Interviewer: A lone lysine supplies the only charged side chain in a largely hydrophobic site on our target, a CobW C-terminal domain-containing protein from an unclassified Clostridium.

The target is: MNFTGIVKKNNLEKFLNIIKTNSYRIKGFFHLEEGWHQVDVVGKNIDYKPCEPKESSQLVFISKIGPNIIKPIINNWNEIIGEKMELKN

The starting minibinder is: NSSSSRTYRLSIVLKLDSSDEDLDRILDRAIEKMNAAEKRLREAGADPIEDAYNFSVDDEGRLVIEIEIEFDSEEAFEEVEAPFPDLFRLRLN

Folding the sequences together gives this model.
């Protein structure tokens, strides 16, 4: 996997804070400016733990609202992270 | 091997540039069909056990959504027509 997108922790946190209300849990691995982190959201708590590099940044959402979670994820990702992050670099 | 449950997998590949106004409409249709499919499965006696949505970015910078939905009855899938696979294979650009 050759994904090189790097995200600011504050932006990922803003995104997660919005989506967590529709999720039982969010978990995964993300390449932040500060390095790779394991991300785990349970309830209102967001936990970040440094980890070894992974093949790609990934998040898994366990939805409270079924498929209805897809559009909020995409819209908020694009607004908060996608417009502020240039994936080419 | 056979079991009383079935895992339903879907890959949606989207370009990260979501300024395309058709994207919003395509997502609304997909979500509507997924909700209808889950309703029909529940009416046929299956309930979702796990409803996990995996988001990643591929080598070309496209957003990849992989969905794994496990239902508690394989028999319910046999009673429901196969429009579910077509719904779950949306590809954009």
């Amino acid at each position: 996997m050759n994904f090189t997108g790097i995200v600011k922790k504050n932006n990922l946190e803003k995104f997660l804070n919005i989506i967590k209300t529709n999720s039982y849990r969010i978990k995964g691995f993300f390449h932040l400016e500060e390095g790779w982190h394991q991300v785990d959201v349970v309830g209102k708590n967001i936990d970040y733990k440094p980890c070894e590099p992974k093949e790609s940044s990934q998040l898994v959402f366990i939805s409270k609202i079924g498929p209805n979670i897809i559009k909020p994820i995409i819209n908020n990702w694009n607004e908060i992270i996608g417009e502020k992050m240039e994936l080419k670099n | 091997n056979s079991s009383s449950s079935r895992t339903y997998r879907l890959s949606i590949v989207l370009k990260l540039d979501s300024s395309d106004e058709d994207l919003d409409r395509i997502l609304d249709r997909a979500i509507e069909k997924m909700n209808a499919a889950e309703k029909r499965l529940r009416e046929a006696g299956a309930d979702p056990i796990e409803d996990a949505y995996n988001f990643s970015v591929d080598d070309e910078g496209r957003l990849v959504i992989e969905i794994e939905i496990e239902f508690d009855s394989e028999e319910a899938f046999e009673e429901v027509e196969a429009p579910f696979p077509d719904l779950f294979r949306l590809r954009l650009n």

How do they meet?

Designer: The binder's first helix lies against the target helix bearing that lysine, K71, while its second strand pairs with target residues L59 to S63. Every structure and binding outcome here is a computational prediction, with no experimental measurement behind it. Each trial makes replacements in the parent, the best binder so far.

Interviewer: Take N35I, A52W and N54Y. Helical N35 touches target P67 and hydrogen-bonds to N68; on the strand, A52 grazes target V60 to I62, and N54 touches V60. Is predicted binding stronger, weaker or unchanged?

Designer: Weaker, with no reliable pose. Isoleucine cannot make that hydrogen bond, and two large rings may crowd the paired strands.

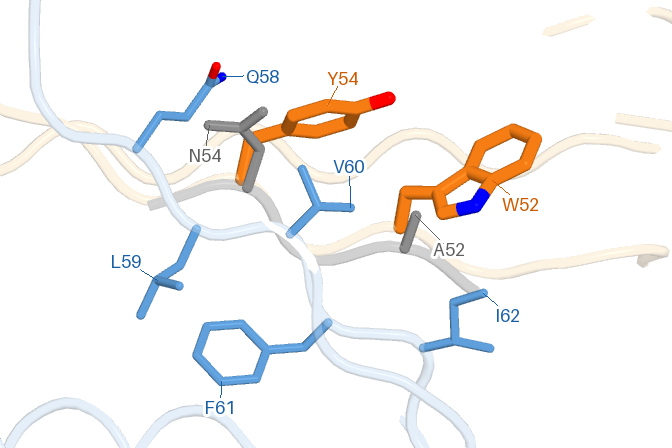
N54Y and A52W beside target Q58 to I62, with old side chains gray, new ones orange and target residues blue. Throughout, dashed lines are the polar contacts of just the one model drawn; the discussion ignores those that don't recur across predictions.

Interviewer: In F55A with L63F, F55 pairs with target L59's backbone and rests against F61 and I73, while L63, on the third strand, touches target I74. Is predicted binding better?

Designer: It's worse, and the pose is uncertain. Alanine probably leaves a hollow that the other new ring cannot fill.

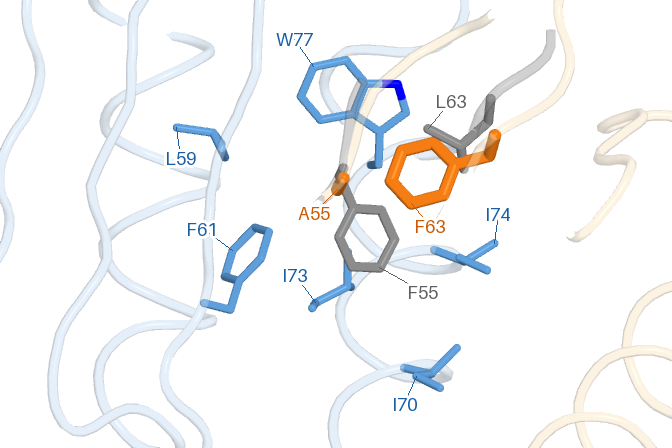
F55A and L63F near target L59, F61, I73 and I74.

Interviewer: Now N54I and D58E, where N54 touches target V60 and D58 skims target F3. Is predicted binding diminished?

Designer: Yes. I54 adds target Q58, binder S56 loses it, and E58 only brushes target T4. These contacts don't explain the decline.

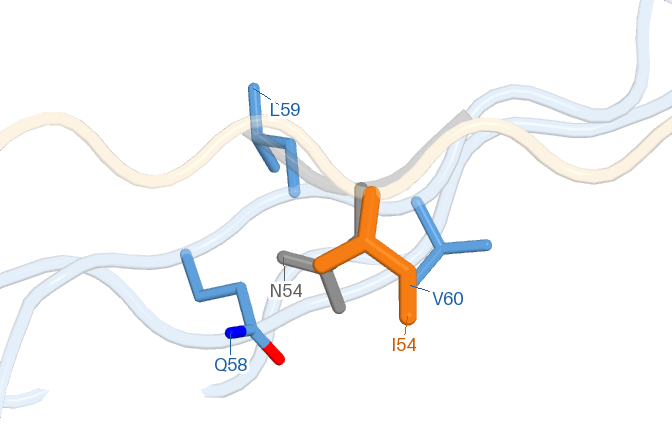
N54I beside target Q58, L59 and V60.

Interviewer: Consider S18L, Y53F and D59G. Loop residue S18 has no steady contact, and D59 touches target M1. Y53 pairs with target F61, covers S63, G66, P67, I69 and I70, and hydrogen-bonds to G66's backbone. Is the modelled binder less sticky?

Designer: No, about equally sticky. F53 keeps the packing without the G66 bond, and G59 lets go of M1, so neither lost contact seems essential. The parent stays.

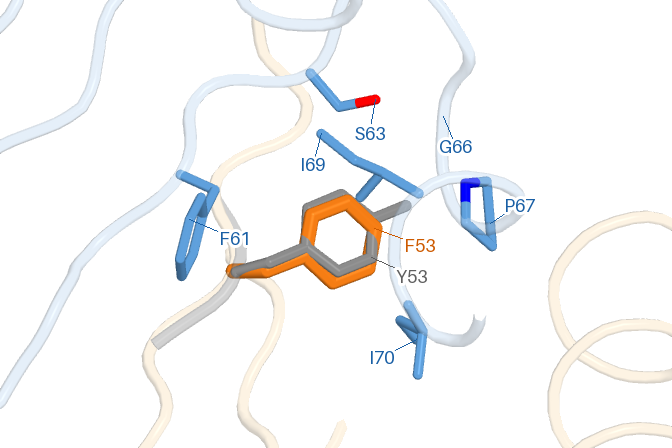
Y53F among target F61, G66, P67 and I70.

Interviewer: Are L27F, D58S and I65F a predicted improvement? Binder L27 and I65 both touch target I74, and D58 skims target F3.

Designer: No, a step backward, without a dependable pose. Two rings converging on I74 may be too bulky.

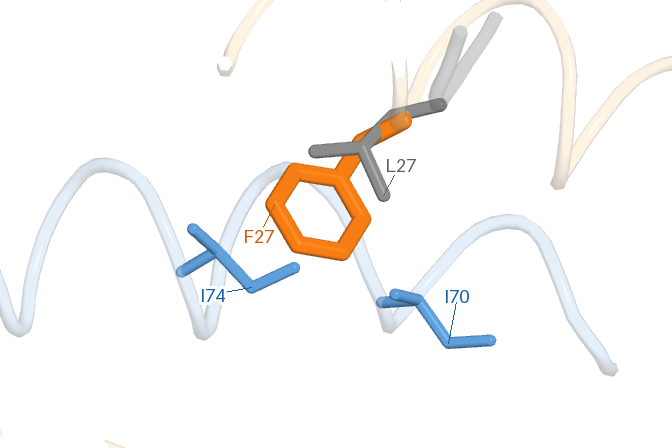
L27F near target I70 and I74.

Interviewer: F55Y, S56N and D58L alter strand residues touching target F61 and I73, Q58, and marginally F3, respectively. Keep or toss?

Designer: Toss; predicted binding worsens and the pose is unclear. Tyrosine may push a hydroxyl into hydrophobic surroundings, though its companions could contribute.

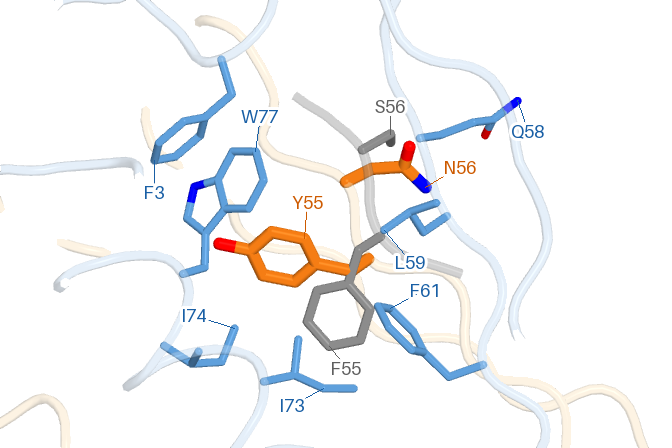
F55Y and S56N near target Q58, F61 and I73.

Interviewer: Suppose F55Y comes with D24F and L27I. Besides F55's packing, that involves D24's salt bridge to target K71 and L27's contact with I74. Stronger, weaker or unchanged?

Designer: Much weaker in the prediction, with no trustworthy pose. Phenylalanine cannot pair with lysine's charge, which plausibly compounds any cost of the tyrosine.

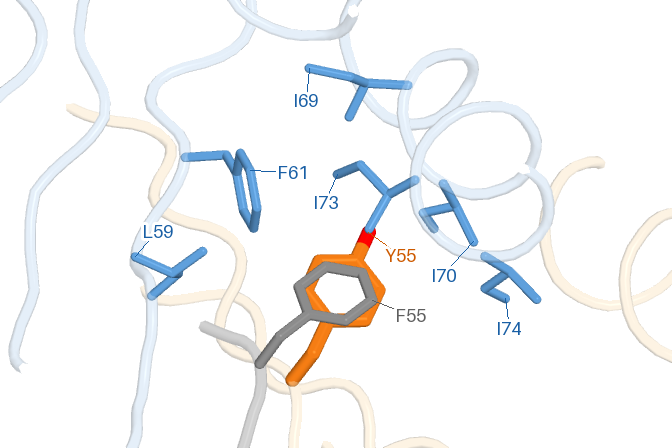
F55Y near target L59, F61, I73 and I74.

Interviewer: Is predicted binding better after D28E and Y53R? D28 also bridges to target K71, and Y53 covers the patch around target I69 and I70.

Designer: Far worse, and no pose is convincing. Glutamate preserves the charge, so I suspect arginine on that hydrophobic patch, but neither is tested alone.

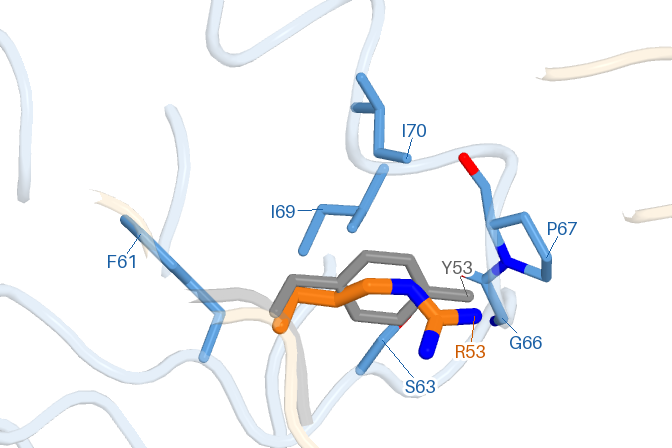
Y53R among target F61, P67, I69 and I70.

Interviewer: With E38T and F55R, helical E38 touches target P67, and F55 lies against F61 and I73. Is predicted binding diminished?

Designer: Yes, and the pose is unresolved. Burying a charge in the ring's place is probably costly.

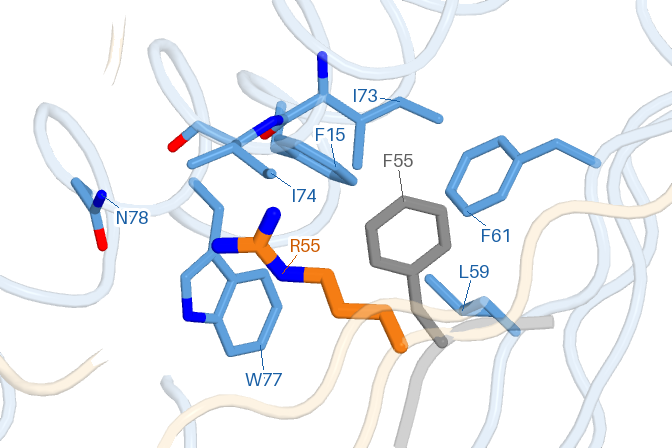
F55R, with the variant laid onto the parent's pose, near target F61, I73 and I74.

Interviewer: Take S18L, I31V and D51E. S18 has no steady contact, helical I31 touches target P67, I70 and K71, and D51 pairs with target S63's backbone. Is the modelled binder less sticky?

Designer: No, much stickier, and it becomes the parent. V31 touches target P67, N68 and I70, E51 keeps the pairing, and L18 stays clear. Binder L27 gains target K71, and F55 gains F3. The smaller valine may let the helices settle together, but the credit belongs to the set.

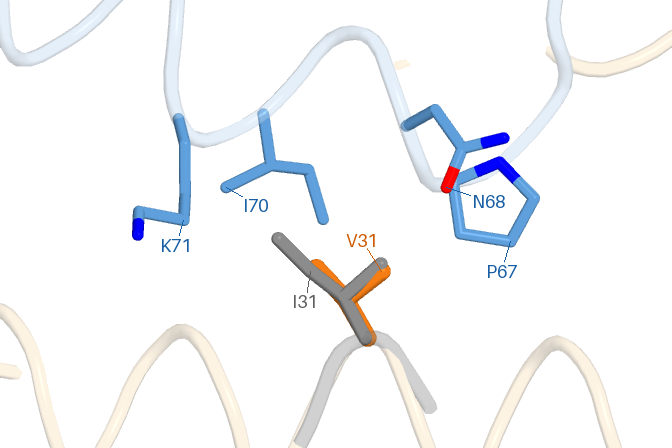
I31V beside target P67, N68, I70 and K71.

Interviewer: Are D24Q and D58E a predicted improvement on that parent? D24 bridges to target K71; D58 now has no steady contact.

Designer: No, a large step backward. Q24 hydrogen-bonds to target N75 instead, and binder F55 trades target F3 and I74 for W77. A neutral amide seems a poor substitute for the charge pair.

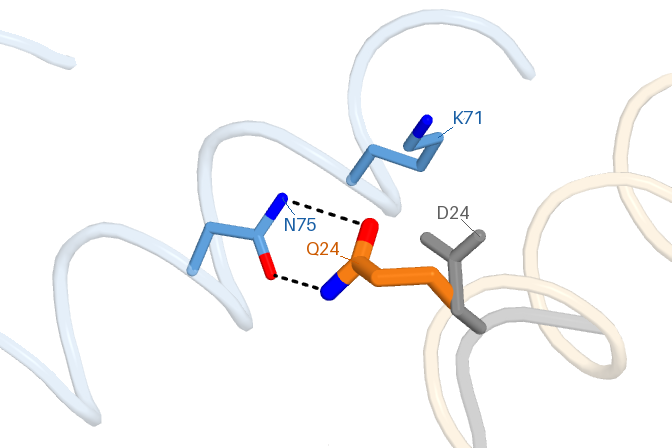
D24Q with target K71 and N75.

Interviewer: Y53I and V57P replace the ring spanning target S63 to I70 and a strand valine touching target F3. Keep or toss?

Designer: Keep; predicted binding improves, giving a new parent. I53 retains the F61 pairing and touches target I69 and I70, while P57 meets target F3 and S56. Binder E51 now hydrogen-bonds to target G66's backbone, as tyrosine did. Isoleucine suits strands and proline may stiffen this one's end, though their effects can't be separated.

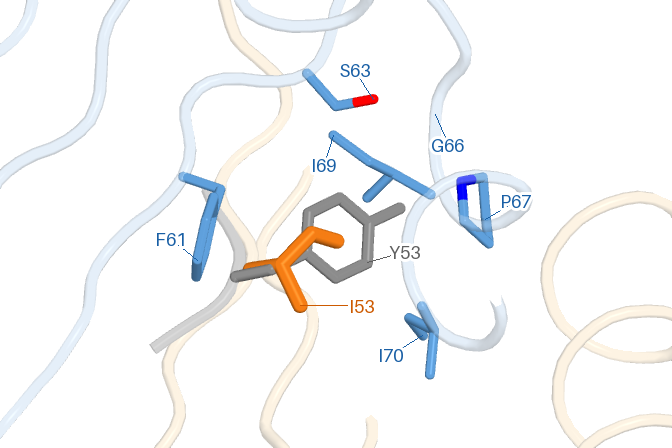
Y53I among target F61, G66, I69 and I70.

Interviewer: Now S11T, E51I and E60R. S11 and E60 have no steady contacts, while E51 bonds to the backbones of target S63 and G66. Stronger, weaker or unchanged?

Designer: Predicted weaker. I51 keeps the S63 pairing but loses the G66 bond, a plausible cost of removing the polar side chain.

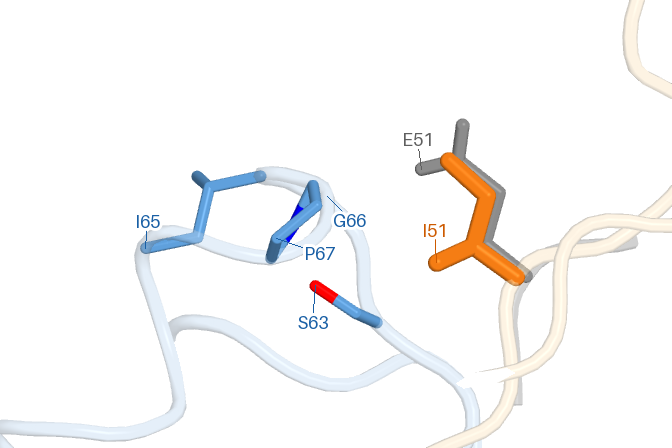
E51I beside target S63, I65, G66 and P67.

Interviewer: Is predicted binding better after D59S and E60R? Neither loop residue steadily touches the target in this parent.

Designer: It's worse. The new residues make no steady contact either, so contacts don't explain it. Losing two acids and adding a base might matter at longer range.

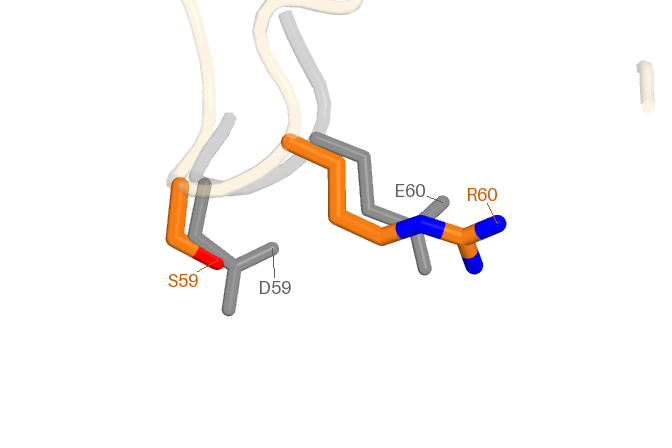
D59S and E60R, with no target residue close enough to draw.

Interviewer: D24Q, M34L and E51I change the K71 bridge, a helical methionine on target P67 and I70, and the glutamate bonded to G66. Is predicted binding diminished?

Designer: Yes. Q24 turns to target N75, L34 loses I70, and I51 loses the G66 bond. Any of these could contribute.

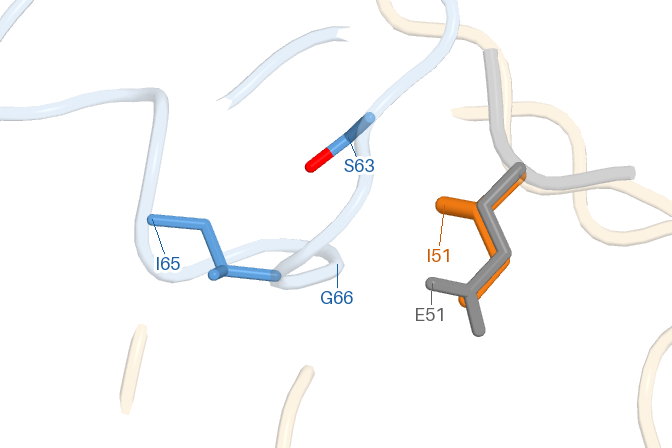
E51I near target S63, I65 and G66.

Interviewer: Combine E51I, at the contact with target S63 and G66, with D59S and E60R in the non-contacting loop. Is the modelled binder less sticky?

Designer: Yes, and the pose shifts. The strand slips two residues, pairing I51 with target F61 and I53 with L59. Since the loop replacements alone cause no shift, I51 probably favors the hydrophobic spot by target I70.

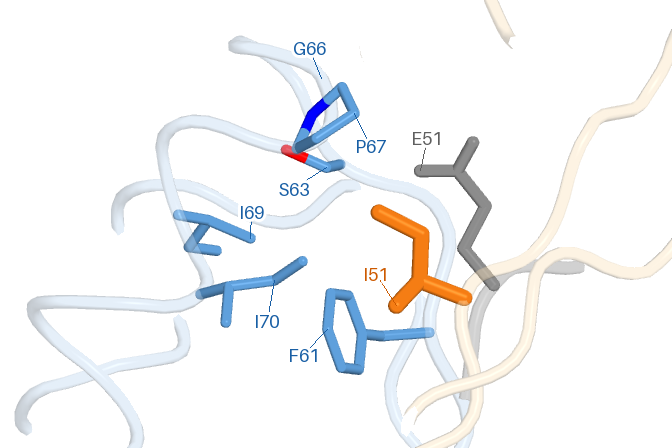
E51I, with the old binder laid onto the new pose, near target F61, G66 and I70.

Interviewer: Are D24Q and E51I alone, changing the K71 bridge and G66 bond, a predicted improvement?

Designer: No, a large step backward. The strand slips the same way, and Q24 hydrogen-bonds to target K71 and N75 without a salt bridge. With M34L included, the pose holds and the loss is smaller, so these replacements seem to interact.

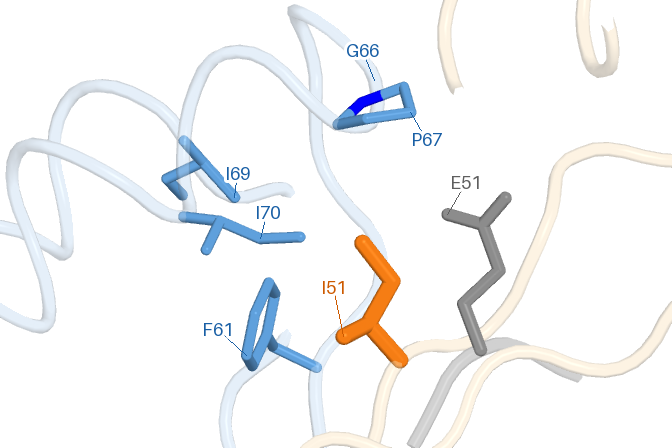
E51I, with the old binder laid onto the new pose, near target F61, I69 and I70.

Interviewer: Which design comes out best?

Designer: The parent carrying S18L, I31V, D51E, Y53I and V57P. It is predicted to bind far better than the start, with a confidently modelled interface.

Its sequence is: NSSSSRTYRLSIVLKLDLSDEDLDRILDRAVEKMNAAEKRLREAGADPIEEAINFSPDDEGRLVIEIEIEFDSEEAFEEVEAPFPDLFRLRLN

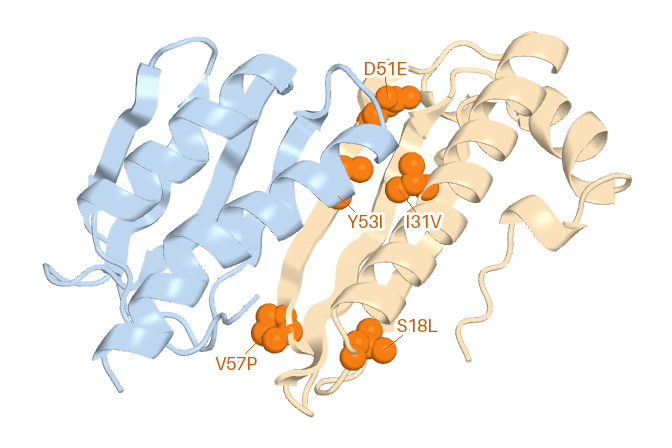
The final complex, target pale blue and binder pale orange, with side chains that differ from the start as orange spheres.

Interviewer: What does this target want from a binder?

Designer: The predictions favor a strand paired with target L59, F61 and S63. Along it, binder E51 reaches G66, a hydrophobic residue such as I53 covers I69 and I70, F55 nestles against F3, F61, I73 and I74, and P57 meets F3. On the binder's helix, they favor D24 and D28 pairing with target K71, N35 bonding to N68, and aliphatic L27, V31 and M34 packing along the target helix.

They disfavor designs that neutralize binder position 24, put isoleucine at 51 or arginine at 53 or 60, swap F55 for something small or polar, or crowd target I74 with extra rings. Because replacements come in groups, each single-position preference remains an inference.